# Editing an antibody against a Rieske domain

The starting design is an antibody Fv set against a Rieske domain-containing protein from Alphaproteobacteria.

Target: MAWHAVAKAEDVAEGTVRAASAAGIMLALYRIDGAFYATSDVCTHAFALLSDGYLDGDCIECPIHQALFHVPTGEVRSEPASVPLKTYPIRLEGDTLMVEIAED

Starting design: VH: EVQLQQSGPELVKPGASVKISCKASGYTFTKHPLHWVKQSHGKSLEWVGYTWAHENRIGYNQKFKSKATLTLDNSSRTAYMELRSLTSEDSAVYYCVRTLLSKGKSFMDYWGQGTTLTVSS VL: DIKMTQSPSSMYASLGERVTITCKASQGISGWLSWFQQKPGKSPKTLIYRASNLYDGVPSRFSGSGSGQDYSLTISSLEYEDMGIYYCLQEATNSLTFGAGTKLELK

Numbering is sequential along each chain. Every structure and every change in binding here is a computed prediction, not a measurement.

Target Phe47 sits among heavy-chain Pro33, His35, Tyr50, Trp52 and Leu101 and light-chain Asn94 and Leu96. CDR-H2 covers target Met26 and Val42, CDR-H3 reaches target Asp52, and light-chain Trp32 rests on target Ile64. Each variant is compared with the baseline, the best design so far.

## CDR-H2 and the pocket around Phe47

Q: What do heavy-chain E55R and R57Y do alongside light-chain S30D?

A: The modelled interaction gets weaker. Heavy-chain Glu55 hydrogen-bonds to target Ser40 and Arg57 touches target Val42, while light-chain Ser30 has no lasting contact. The variant cannot be placed reliably. Reversing the charge at 55 may hurt, but the baseline stands without a clear culprit.

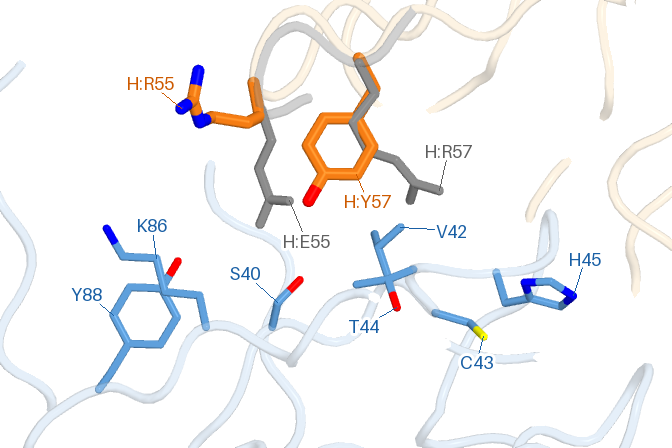
Heavy-chain E55R and R57Y, laid onto the earlier pose near target Ser40 and Val42, with old side chains gray, new ones orange and target residues blue. Dashes in these pictures mark polar contacts in a single prediction; only those that persist from model to model count as bonds in the text.

Q: How about heavy-chain Y50Q, T99D and G104S?

A: The modelled interaction becomes much weaker, and the pose is uncertain. In the baseline, Tyr50 lies against target Phe47, Thr99 grazes it, and the Gly104 backbone bonds to target Asp52. An amide and an acid plausibly make poor surroundings for a phenyl ring.

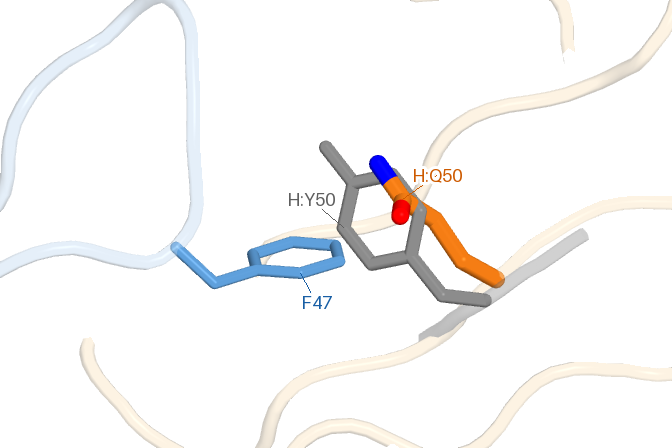
Heavy-chain Y50Q beside target Phe47.

Q: And heavy-chain P33L and Y50F with light-chain E91D?

A: Again the modelled interaction weakens. Both original heavy-chain residues contact target Phe47, and light-chain Glu91 brushes target Ile64. The pocket stays hydrophobic, so shape may matter too, though no dependable pose emerges to show it.

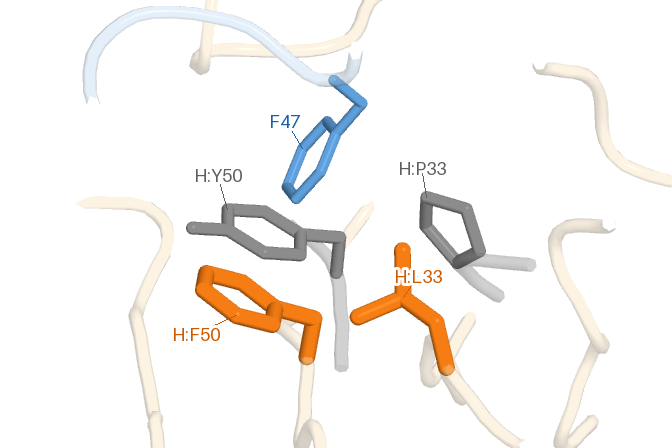
Heavy-chain P33L and Y50F around target Phe47.

## The edges at Asp52 and Ile64

Q: What follows from heavy-chain H35L and K103R with light-chain A92T?

A: The modelled interaction is about unchanged, so the baseline stays. Heavy-chain Arg103 forms a salt bridge with target Asp52, which lysine only skimmed, and Leu35 keeps touching target Phe47. Light-chain Thr92, like alanine, meets the target only lightly. Phe47 gains heavy-chain Thr99 but loses light-chain Leu96, so these shifts may cancel.

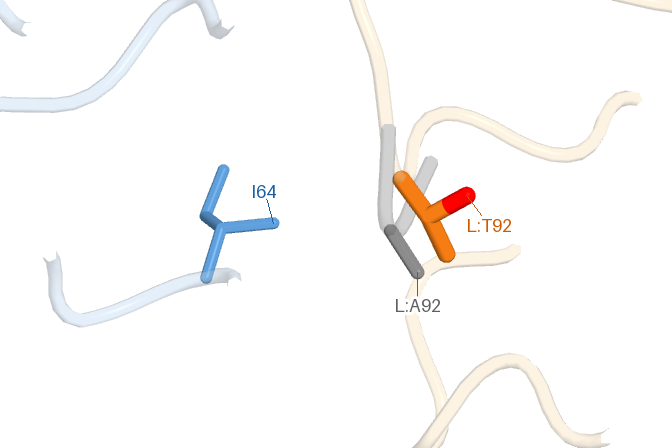
Light-chain A92T near target Ile64.

Q: What does heavy-chain G104K do alone?

A: The modelled interaction stays roughly level. Glycine's backbone hydrogen bond to target Asp52 disappears and lysine finds no stable partner, suggesting that the bond is dispensable here. The edit is not kept.

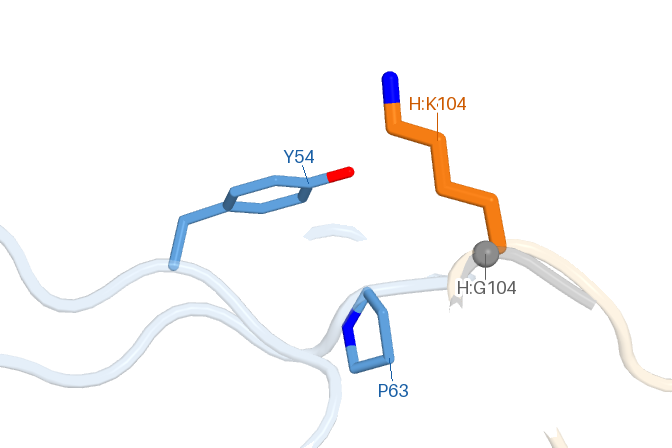
Heavy-chain G104K near target Tyr54 and Pro63, with the old binder laid onto the new pose.

Q: What if heavy-chain K31E, K103R and G104K come together?

A: The modelled interaction gets stronger, and this becomes the baseline. Arg103 makes the salt bridge to target Asp52, while Lys104 retains the backbone bond and also leans on that residue. Glu31 touches target Met26 as lysine did. Elsewhere in the heavy chain, Arg57 gains hydrogen bonds to target Ser40 and the Val42 backbone, and Leu101 moves from target Phe47 to Ala48. Positive charge suits an aspartate, but neither basic edit brought a gain in its earlier setting, so credit goes to the combination.

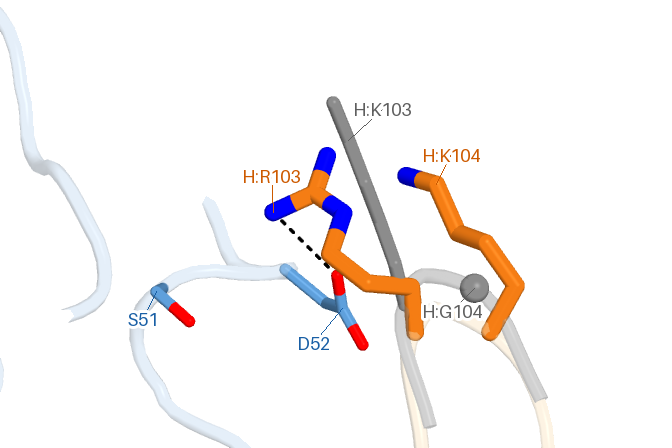
Heavy-chain K103R and G104K beside target Ser51 and Asp52.

## The surface from Met26 to Phe47

Q: How do heavy-chain W52R and S102D fare with light-chain L96Y?

A: The modelled interaction is far weaker, with no trustworthy pose. Heavy-chain Trp52 spans target Met26, Val42 and Phe47, and Ser102 grazes target Leu49 and Asp52. Light-chain Leu96 adjoins Phe47. Charge on a greasy patch, acid near acid, or crowding could each be responsible.

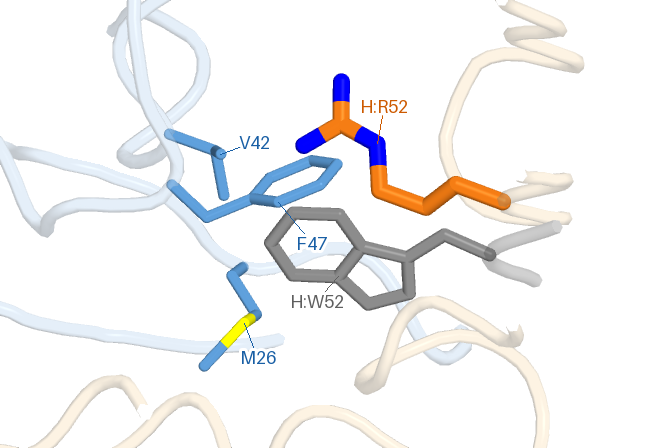
Heavy-chain W52R by target Met26, Val42 and Phe47.

Q: What comes of heavy-chain E55Y alone?

A: It weakens the modelled interaction. Glu55 now hydrogen-bonds to target Ser40 and Tyr88 and lies against Lys86. Tyrosine keeps the Ser40 bond and touches Val42, but gives up Tyr88 and Lys86. Heavy-chain His54 and Arg57 also lose hydrogen bonds, so the glutamate probably helps organize this polar network.

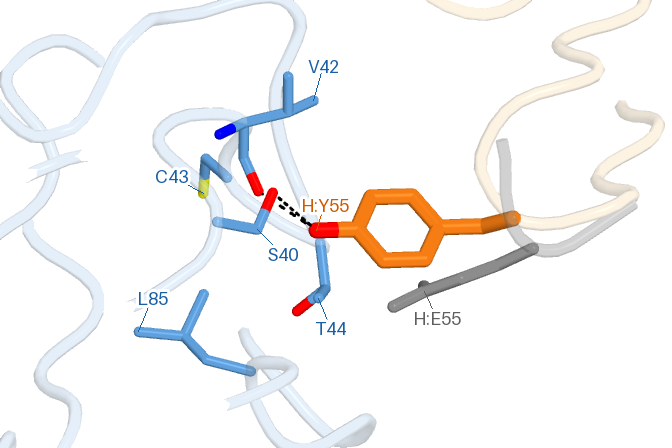
Heavy-chain E55Y near target Ser40 and Val42, with the old binder laid onto the new pose.

Q: What about heavy-chain P33L and R103Y with light-chain N94L?

A: A much weaker modelled interaction results, and the placement is doubtful. The edits alter heavy-chain Pro33 against target Phe47, Arg103 bridging to target Asp52, and light-chain Asn94, which bonds to the target backbone at Thr44 and His45. Tyrosine lacks arginine's charge and leucine lacks asparagine's amide, so lost polar anchors are a plausible cause.

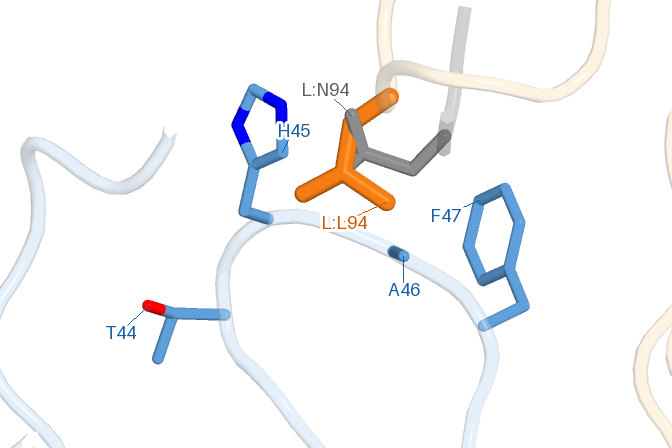
Light-chain N94L beside target Thr44, His45 and Phe47.

Q: What happens with heavy-chain W52V?

A: The modelled interaction gets far stronger, giving a new baseline. Valine holds none of tryptophan's contacts with target Met26, Val42 and Phe47, although heavy-chain Leu101 now reaches Val42. The contacts hardly explain so large a gain. Perhaps the bulky indole kept its neighbours from settling.

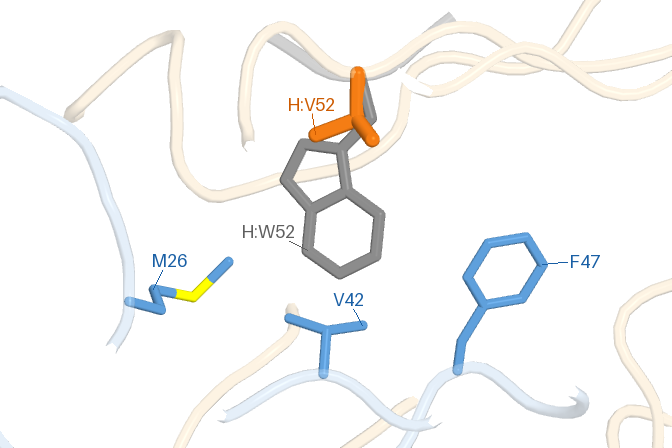
Heavy-chain W52V facing target Met26, Val42 and Phe47.

Q: Now what of heavy-chain T30H and V52F with light-chain W32F?

A: The modelled interaction strengthens, and all three are carried forward. Heavy-chain Phe52 restores contact with target Met26, Val42 and Phe47, while His30 stays against target Gly24 without threonine's backbone bond. Light-chain Phe32 still covers target Ile64. A ring smaller than tryptophan may fill position 52 without crowding, but its share is not isolated.

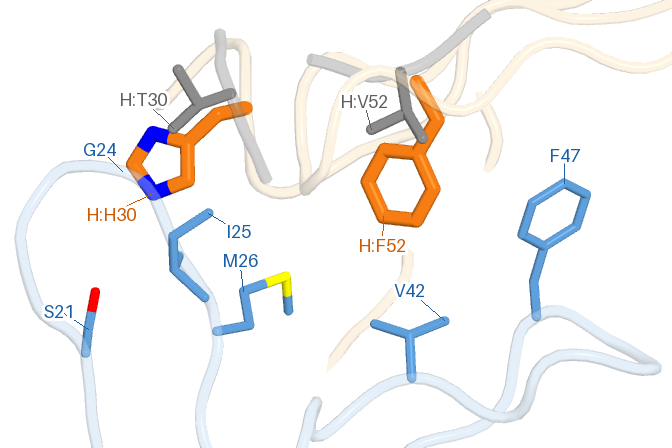
Heavy-chain T30H and V52F near target Gly24, Met26, Val42 and Phe47.

## CDR-H3 and its neighbours

Q: Where do heavy-chain E31V and R103L with light-chain A92S lead?

A: They make the modelled interaction weaker. Heavy-chain Val31 still touches target Met26, and light-chain Ser92 keeps alanine's backbone bond to target His65. Heavy-chain Leu103 rests on target Asp52 but cannot form arginine's salt bridge, the likeliest source of the loss.

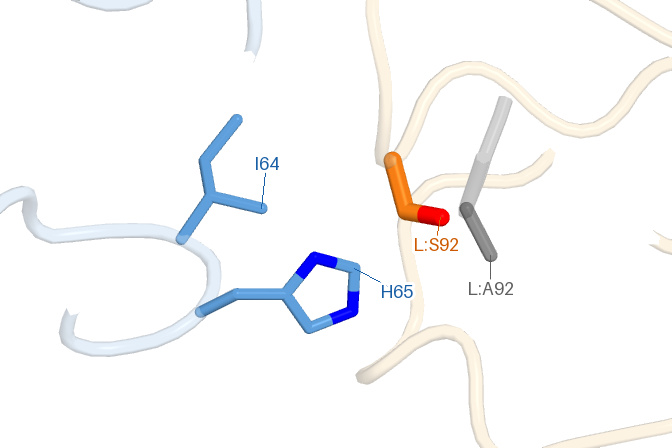
Light-chain A92S beside target Ile64 and His65.

Q: What does heavy-chain L101K do by itself?

A: The modelled interaction weakens sharply. Leucine nestles against target Val42, Ala48 and Leu49. Lysine leaves Ala48 for Phe47 and bonds to its backbone, which apparently does not repay putting a charge among nonpolar side chains.

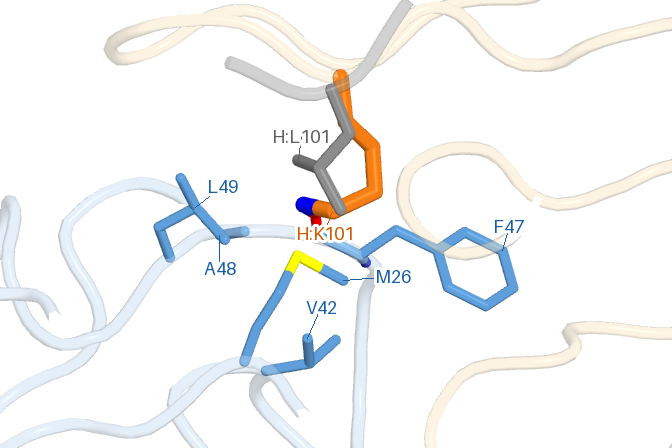
Heavy-chain L101K among target Val42, Phe47, Ala48 and Leu49.

Q: What is the effect of heavy-chain Y50R, H54D and L101I?

A: The modelled interaction is much weaker. Arg50 still meets target Phe47, but brings charge to the pocket. Asp54 keeps target Met26 while losing histidine's contacts with Ile25 and Val42 and its bond to Ser40. Ile101 trades target Val42 and Ala48 for Phe47. Any of these could contribute.

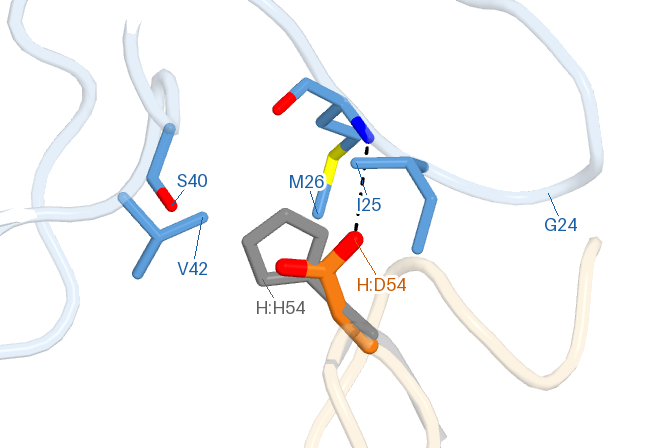
Heavy-chain H54D near target Ile25, Met26, Ser40 and Val42.

Q: And heavy-chain E55D, L101M and S102D?

A: The modelled interaction comes out far weaker. The shorter Asp55 no longer holds target Ser40, Tyr88 or Lys86, and heavy-chain Arg57 loses Ser40 and Val42. Asp102 has no stable contact where serine had faint ones. Met101 preserves leucine's contacts and adds target Phe47, so the disrupted polar network is the clearer suspect.

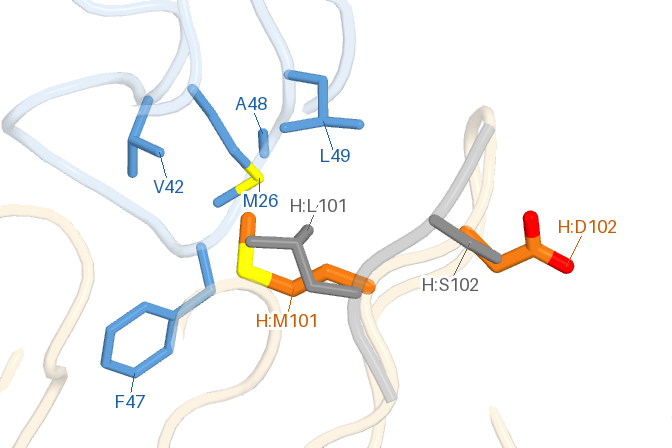
Heavy-chain L101M and S102D near target Val42, Phe47, Ala48 and Leu49.

## What the target wants

The best design carries heavy-chain T30H, K31E, W52F, K103R and G104K and light-chain W32F. Its pose is confidently predicted, and its modelled interaction is far stronger than at the start.

Final design: VH: EVQLQQSGPELVKPGASVKISCKASGYTFHEHPLHWVKQSHGKSLEWVGYTFAHENRIGYNQKFKSKATLTLDNSSRTAYMELRSLTSEDSAVYYCVRTLLSRKKSFMDYWGQGTTLTVSS VL: DIKMTQSPSSMYASLGERVTITCKASQGISGFLSWFQQKPGKSPKTLIYRASNLYDGVPSRFSGSGSGQDYSLTISSLEYEDMGIYYCLQEATNSLTFGAGTKLELK

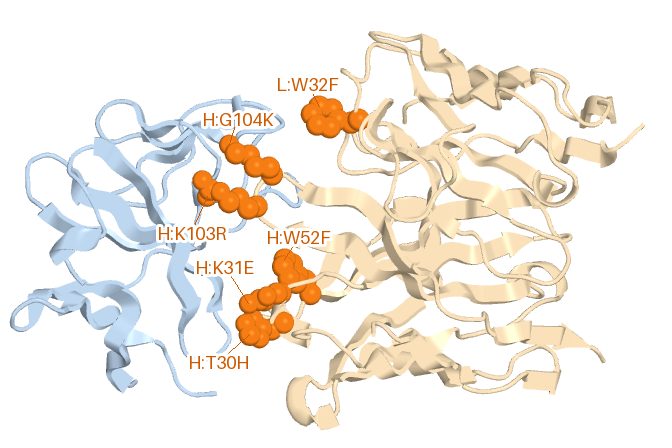
The final complex, with the target pale blue, the binder pale orange and changed side chains as orange spheres.

The predictions favor enclosing target Phe47 with heavy-chain Pro33, His35 and Tyr50, beside a hydrophobic residue smaller than tryptophan at 52. Heavy-chain Leu101 suits the nonpolar patch of target Val42, Ala48 and Leu49. Around target Ser40, they favor heavy-chain His54, Glu55 and Arg57, with the glutamate long enough to reach target Tyr88 and Lys86. At target Asp52 they favor heavy-chain Arg103, accompanied by Lys104. The light chain supplies an aromatic ring at 32 against target Ile64.

They disfavor charge at heavy-chain 101 and tyrosine at 55. Less certainly, because these edits came in groups, they also disfavor charge at heavy-chain 50 or 52, shortening Glu55, and giving up the salt bridge at 103.